The target was the Microcin J25-processing protein McjB C-terminal domain-containing protein from Pseudomonadota.

Target sequence: MDIERVILAAKLGRARKDAQVDTCSVFAAALYDLLSERGIHRTIVTAVKKGFQAWAHSVIEVEGRYYDSLGEFSAAIYRDRARIHPSVSLDIAYVPDSRDDCYEEEFVEMYNFYLKMLTKAAV

Starting nanobody, numbered sequentially along the chain: QLQLVESGGGLVQAGGSLRLSCTASGSARSMGWFRQGPGKEREFVAYIGWSGDSTYYADSVKGRFTISRDNAKNTLYLQMNSLKSEDTAVYYCAASRPGSSNFRVWGKGTRVTVSS

Predicted structure:
């Protein structure tokens, strides 16, 4: 399966941006379950930007590559997305995460939407 | 509305120890500690995931600081040992809301001063 193609083909509408910030762990859980159904080994990972103005973000790791709602994720890709000047140091750690709480009751509808759209795009 | 309150800051001599606490008013997913020293930008100190098994530390504190959490009490801890003058900072608790790993919620901070 071409995971980036599936993510980009999924018709997420405005929810694509929400999955970058407020629902990133919900999107990651849906992608995780899609990949599980397809027998693809995957890990939920928290990307942690270290140093100045640190942040954290949920992604899926598959065979050393990382994915979020905008497709493949890496330090180089994030630098381009965020328009970070080449002279600025960018240091991201990938921390394997062990969570079942991605499916909390208040996010069930959003999870079902993400899973539905990813499943349709994977056909 | 999720709120975070830090405590445990104070004055300590170099080589000493302090334990910081952060009490959350409700459920948080990811949690972390950050700090801002005099004349410096805020920097990452430590991360802990929901289960408490996934931890990560800035190189400057690794081996000296330990992050932990008690989900029954909605409380995050930072055990700081072998303190150095460079550890002098305001320490901030940060958390993500359920559904995200982004640190959108921040405490007001607790001051730690390490004297020689």
């Amino acid at each position: 399966m071409d995971i980036e193609r599936v993510i980009l083909a999924a018709k997420l509408g405005r929810a694509r941006k929400d999955a970058q910030v407020d629902t990133c762990s919900v999107f990651a859980a849906a992608l995780y379950d899609l990949l599980s159904e397809r027998g693809i080994h995957r890990t939920i990972v928290t990307a942690v930007k270290k140093g100045f103005q640190a942040w954290a973000h949920s992604v899926i790791e598959v065979e050393g590559r990382y994915y979020d709602s905008l497709g493949e994720f890496s330090a180089a890709i994030y630098r381009d997305r965020a328009r970070i000047h080449p002279s600025v140091s960018l240091d991201i750690a990938y921390v394997p995460d062990s969570r079942d709480d991605c499916y909390e009751e208040e996010f069930v509808e959003m999870y079902n939407f993400y899973l539905k759209m990813l499943t349709k795009a994977a056909v | 509305q999720l709120q975070l309150v830090e405590s445990g800051g104070g004055l300590v001599q170099a080589g000493g120890s302090l334990r910081l606490s952060c009490t959350a008013s409700g459920s948080a997913r990811s949690m972390g500690w950050f700090r801002q020293g005099p004349g410096k930008e805020r920097e990452f100190v430590a991360y802990i995931g929901w289960s408490g098994d996934s931890t990560y530390y800035a190189d400057s504190v690794k081996g000296r600081f330990t992050i932990s959490r008690d989900n029954a009490k909605n409380t995050l801890y930072l055990q700081m040992n072998s303190l150095k003058s460079e550890d002098t900072a305001v320490y901030y608790c940060a958390a993500s809301r359920p559904g995200s790993s982004n640190f959108r919620v921040w405490g007001k901070g607790t001051r730690v001063t390490v004297s020689s």

All structures and binding effects described here were computational predictions, and none was measured by experiment.

The first variant made the change S51->V in the binder, replacing a serine that hydrogen-bonded to target S98. Computed binding went down, and the starting design was kept. Valine rested against target D101, while binder R29, Y56 and S101 lost some packing. Trading a hydroxyl for a nonpolar group probably suited this polar patch poorly.

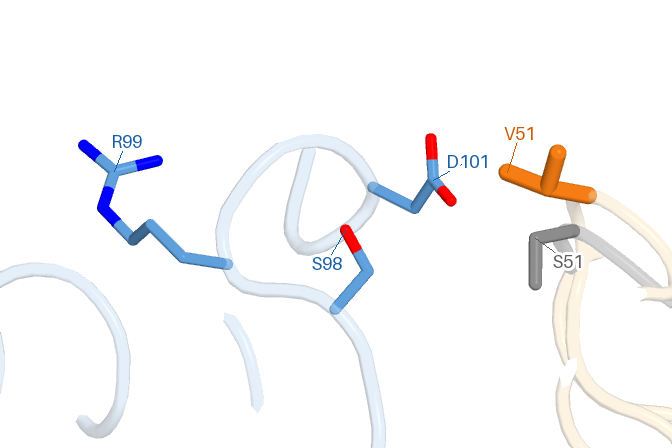
S51->V near target S98, R99 and D101, with the old side chain gray, the new one orange and target residues blue. Dashes in these pictures mark polar contacts in a single prediction; the discussion ignores those that don't recur across predictions.

Next came W50->R, where the binder's tryptophan lay against target D101. Computed binding went up, making this the best design so far. Arginine preserved that contact and added a salt bridge to target E104. Elsewhere, binder R29 reached target D101, and binder S101 hydrogen-bonded to target T46. A long, positive side chain seemed a better match for this acidic stretch than an aromatic ring.

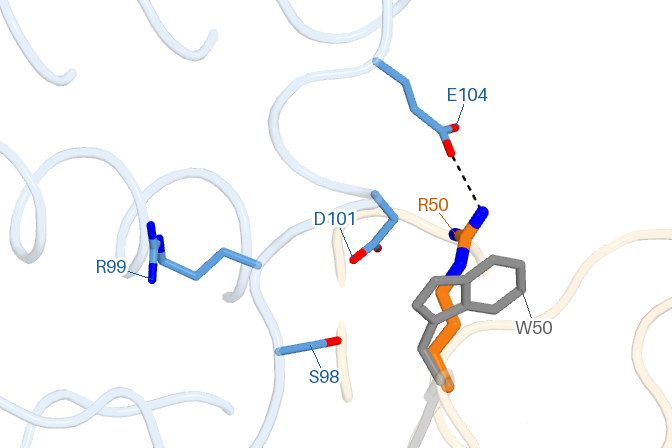
W50->R beside target S98, R99, D101 and E104.

Y47->H and R104->S were then combined. The tyrosine had hydrogen-bonded to target T46 and D97 and packed against T46, V48 and V95, while the arginine had formed a salt bridge with target D22. The pair lowered computed binding and was dropped. Histidine touched only target V48, and serine found no lasting partner, so either loss could have contributed.

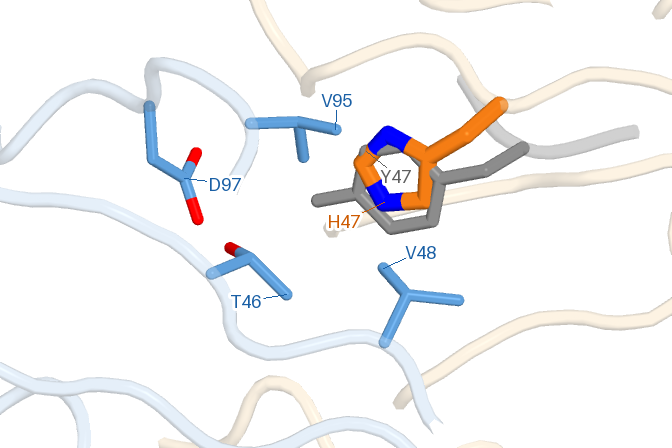
Y47->H among target T46, V48, V95 and D97.

Y47->H was also tried alone, replacing the ring that spanned target T46, V48, V95 and D97. Again computed binding went down. Histidine packed against target T46 and V48 but lost the hydrogen bonds and the contact with V95. The shorter side chain apparently could not reproduce tyrosine's combination of a broad nonpolar face and a far-reaching hydroxyl.

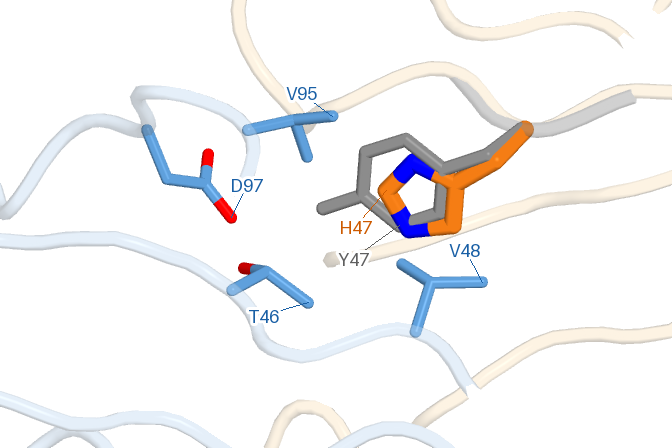
Y47->H with target T46, V48, V95 and D97 around it.

Another variant paired P98->N with S100->Y. The proline had leaned on target F107, and the serine had touched target D22 while hydrogen-bonding to the backbone of V21. Computed binding fell sharply. The complex could not be modelled reliably, leaving the new contacts unknown. Losing proline's rigidity or forcing a large ring into a serine's place might have disrupted this binder loop.

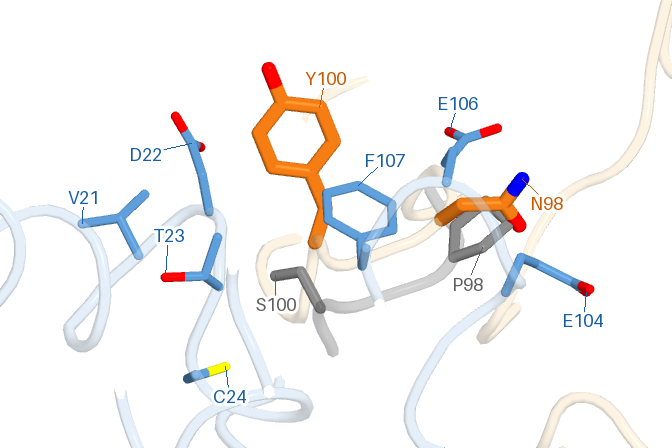
S100->Y and P98->N near target V21, D22, E104 and F107.

S30->N, Y47->H and S101->A came together. Binder S30 had only grazed target T46 and D97, both hydrogen-bond partners of binder Y47. Binder S101 had hydrogen-bonded to target T46 and S58 and rested on H57. The result was a drop in computed binding. Asparagine bonded to target T46 and D97, histidine kept only V48, and alanine packed against target H57 and S58 with a backbone hydrogen bond to S25. The new bonds apparently did not offset the losses, which included packing by binder R29 and Y56.

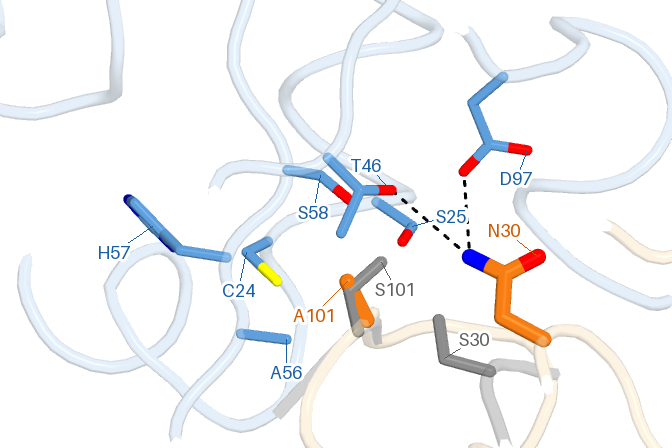
S101->A and S30->N near target S25, T46, H57, S58 and D97.

The next variant carried R50->W, G52->P and S101->A. The arginine had engaged target D101 and E104, the glycine had no regular partner, and the serine had contacted target T46, H57 and S58. Computed binding was essentially unchanged, so the variant was not adopted. Tryptophan lay against target S98 and D101, alanine against A56 and H57, and proline stayed clear of the target. The backbones of binder W50 and S51 hydrogen-bonded to target D97. Gains from the other changes may have balanced the lost salt bridge.

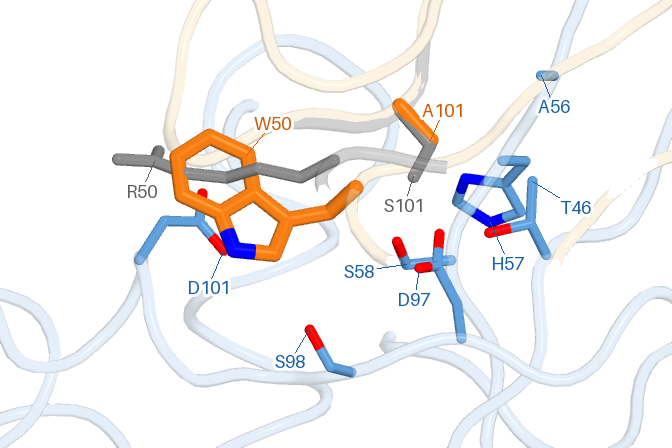
S101->A and R50->W with target A56, H57, D97, S98 and D101.

R29->Y was tried with S101->N. The arginine had packed against target S25, formed a salt bridge with D101 and hydrogen-bonded to the backbone of S98; the serine had contacted target T46, H57 and S58. Computed binding declined. Asparagine kept the serine's partners and added target A56, while tyrosine packed against target S25, D101 and C102 without any polar bond. Losing arginine's charge was a plausible cause, though the changes were not separated.

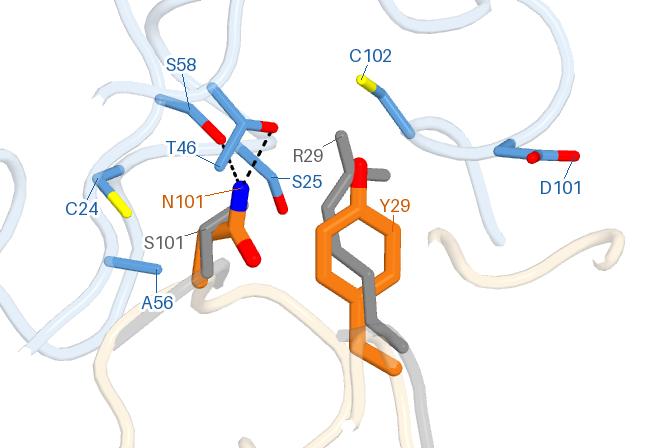
S101->N and R29->Y near target S25, T46, S58, D101 and C102.

R29->Y then accompanied S100->R and R104->E. Binder R29 and R104 had formed salt bridges with target D101 and D22, respectively, and binder S100 had hydrogen-bonded to the backbone of target V21. Computed binding went down steeply. Tyrosine again offered only packing, the new arginine touched target D22 without bonding to V21, and glutamate put a negative charge close to that same D22. Repulsion probably compounded the loss of the polar bonds.

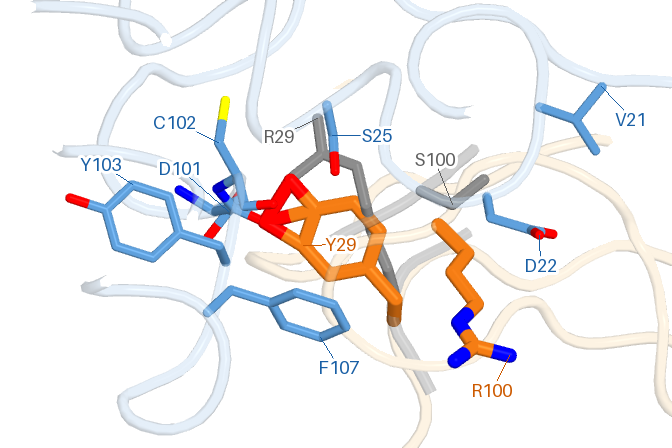
R29->Y and S100->R near target V21, D22, S25, D101 and C102.

S101->I replaced the binder serine lodged among target T46, H57 and S58. A large fall in computed binding followed, and no trustworthy arrangement of the complex emerged. The bulky, branched, nonpolar side chain may have been unable to fit where serine, alanine and asparagine had all been accommodated.

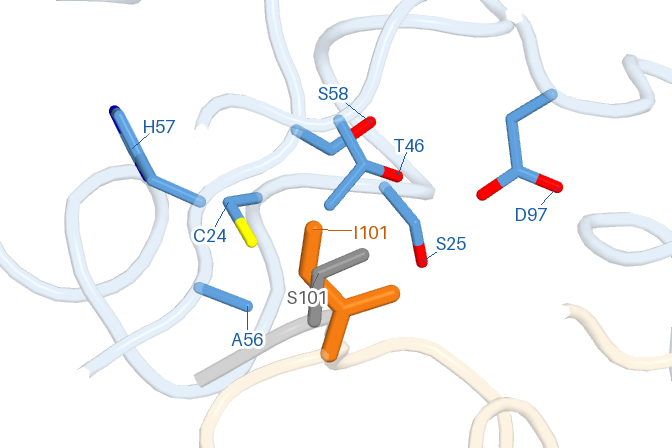
S101->I among target T46, A56, H57 and S58.

With S30->P, the change fell on a binder residue that merely brushed target T46 and D97. Computed binding dropped markedly. Proline made no persistent contact, and neighboring binder R29 lost its packing against target S25 and D101 and its hydrogen bond to the backbone of S98. The serine probably mattered more for local shape than for direct contact.

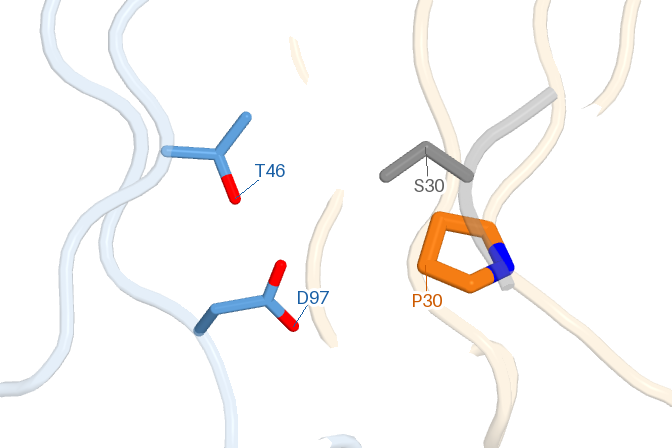
S30->P beside target T46 and D97.

G52->P and S101->A were next tried as a pair. The glycine had made no sustained contact, while the serine had hydrogen-bonded to target T46 and S58 and touched H57. Computed binding rose greatly, and both changes joined R50 in the best design so far. Alanine nestled against target A56 and H57, its backbone hydrogen-bonding to S25. Proline had no target partner, but the backbones of binder R50 and S51 now bonded to target D97, which binder Y47 released, and R50 gained a salt bridge to target D100. Proline may have steadied its loop while alanine fitted a tight site, although their shares could not be separated. The earlier variant with this pair differed only in having tryptophan at binder position 50, which underlined arginine's predicted advantage.

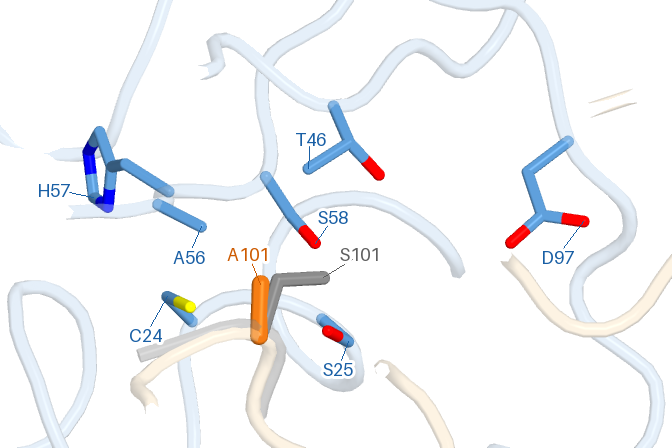
S101->A among target S25, T46, A56, H57 and S58.

On this new background, S30->N replaced a serine in faint contact with target T46. It sent computed binding far down. Asparagine only skimmed target T46 and D97, while binder R50, S51 and S54 all lost hydrogen bonds to that D97. As with proline, the damage seemed indirect, with the substitute disturbing contacts made by other residues.

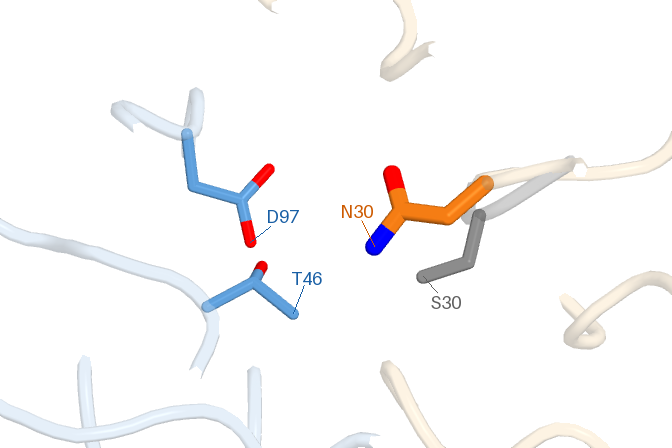
S30->N next to target T46 and D97.

R104->P changed the binder arginine that paired with target D22. Computed binding went down. Proline had no stable contact, and the nearby loop shifted its interactions, with binder G99 losing a backbone hydrogen bond to target V26 and binder N102 gaining one to target A56. The missing salt bridge was the likeliest cause, being common to every replacement at this position.

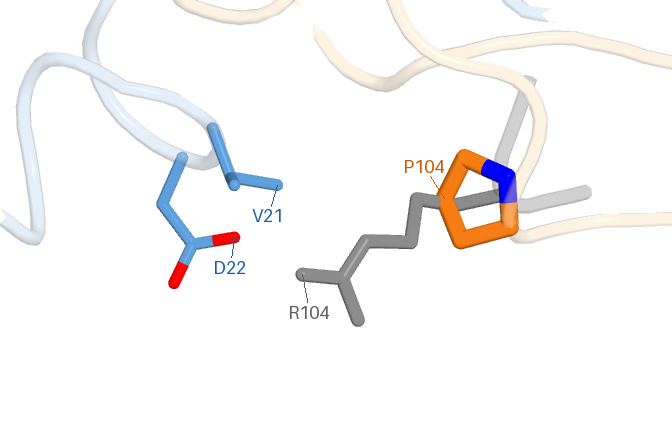
R104->P beside target V21 and D22.

A28->T, Y47->H and F103->L were introduced together. The alanine had no consistent partner, the tyrosine had hydrogen-bonded to target T46 and covered V48 and V95, and the phenylalanine had rested on target A56. Computed binding went up, and all three changes entered the best design so far. Threonine stayed off the target, histidine touched only target V48, and leucine spanned target A54 and A56. Binder R50 also regained its salt bridge to target E104. Leucine may have fitted the small alanine patch better, but no change was isolated. Histidine, unfavorable alone on an earlier background, may simply have been tolerated here.

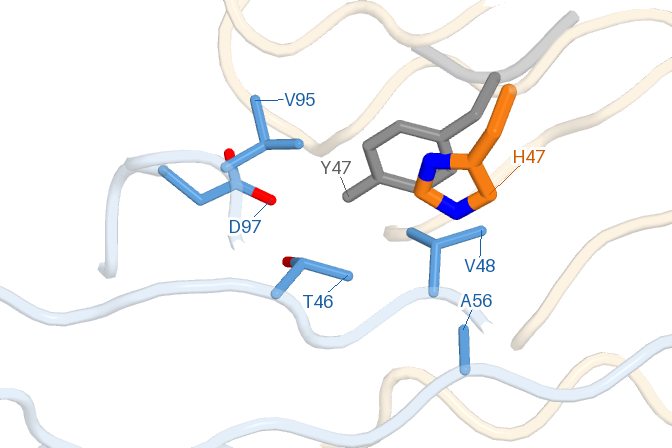
Y47->H near target T46, V48, A56, V95 and D97.

R50->W and L103->F restored two starting residues. The arginine had formed salt bridges with target D100 and E104, and the leucine had touched target A54 and A56. This brought computed binding down. Tryptophan kept the backbone bond to target D97 and packing against D101, while phenylalanine met target W55 and A56. The lost salt bridges probably mattered, in line with the earlier comparisons at binder position 50.

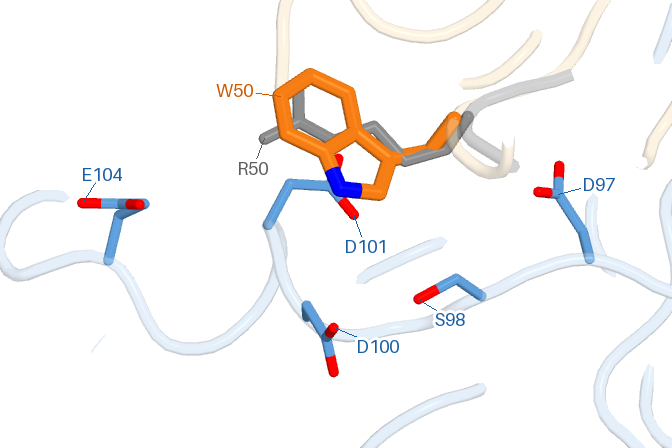
R50->W facing target D97, D100, D101 and E104.

A further variant combined S27->Q, S100->T and N102->S. Binder S27 had lacked a steady partner, S100 had contacted target V21 and D22, and binder N102 had lain against that V21. Computed binding stayed about level, and the changes were not retained. Glutamine just reached target E104, threonine reproduced the old serine's contacts, and the new serine touched target V21 and hydrogen-bonded to its backbone. These mild polar exchanges appeared to preserve the existing fit.

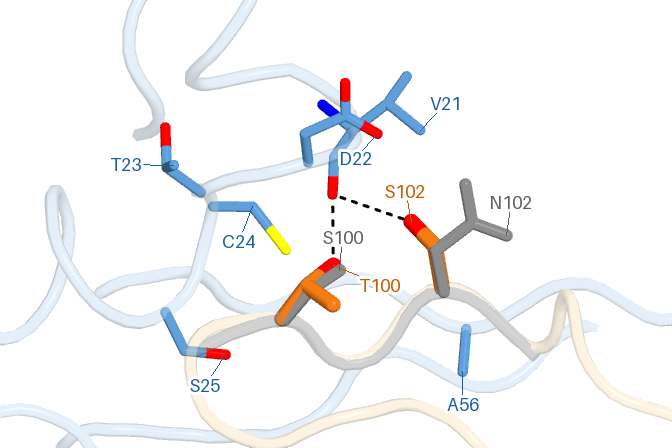
S100->T and N102->S near target V21, D22 and A56.

S54->T was paired with S100->N. Binder S54 had hydrogen-bonded to the backbone of target P96 and touched D97; binder S100 had done likewise with target V21 and D22. Computed binding fell substantially. Threonine kept its predecessor's contacts and added packing against target V95 and P96. Asparagine bonded to the backbone of target D22 instead of V21, and its own backbone bonded to target S25, while binder A101 lost its bond there. This rearrangement could have explained the fall, although threonine could not be excluded.

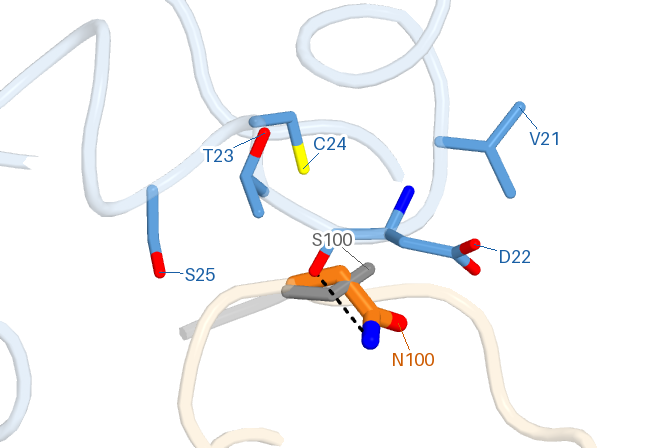
S100->N alongside target V21, D22 and S25.

The best design overall carried A28->T, Y47->H, W50->R, G52->P, S101->A and F103->L. Its computed binding was far above that of the starting nanobody, and its interface was predicted with confidence.

Final sequence: QLQLVESGGGLVQAGGSLRLSCTASGSTRSMGWFRQGPGKEREFVAHIGRSPDSTYYADSVKGRFTISRDNAKNTLYLQMNSLKSEDTAVYYCAASRPGSANLRVWGKGTRVTVSS

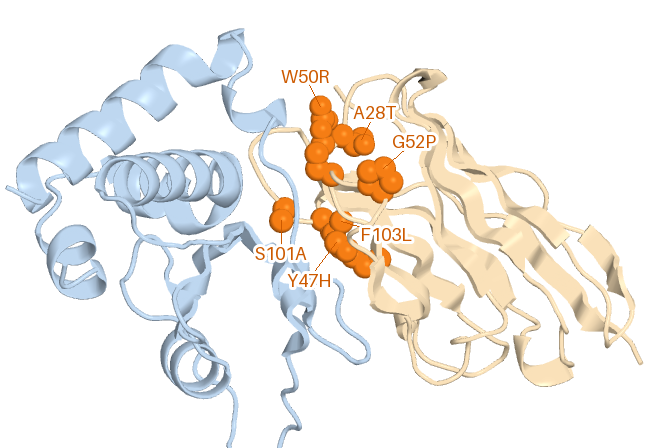
The whole final complex, with the target pale blue, the binder pale orange and side chains that differ from the start as orange spheres.

The predictions favored a binder that met this target's acidic residues with arginines: R29 against target D97 and D101, R50 against target D100 and E104, and R104 against target D22. They also favored a closely fitting loop at binder positions 98 to 103. There, proline lay against target F107, glycine bonded to the target backbone, a small hydroxyl side chain at position 100 reached target V21, and alanine at 101 and leucine at 103 covered the target's A54, A56 and H57. Binder S54 and Y56 extended the interface toward target P96 and A93. At binder position 47, a ring covered target V48, with tyrosine preferred in the only isolated comparison and histidine retained only in company with other changes.

Residues with little direct contact also counted, as the predictions favored serine at binder position 30 and, together with A101, proline at 52. They argued against removing the arginines, placing negative charge beside target D22, or putting valine at binder position 51 or isoleucine at 101. Side chains larger than threonine at binder position 100 also looked best avoided, although they were tried only in combinations.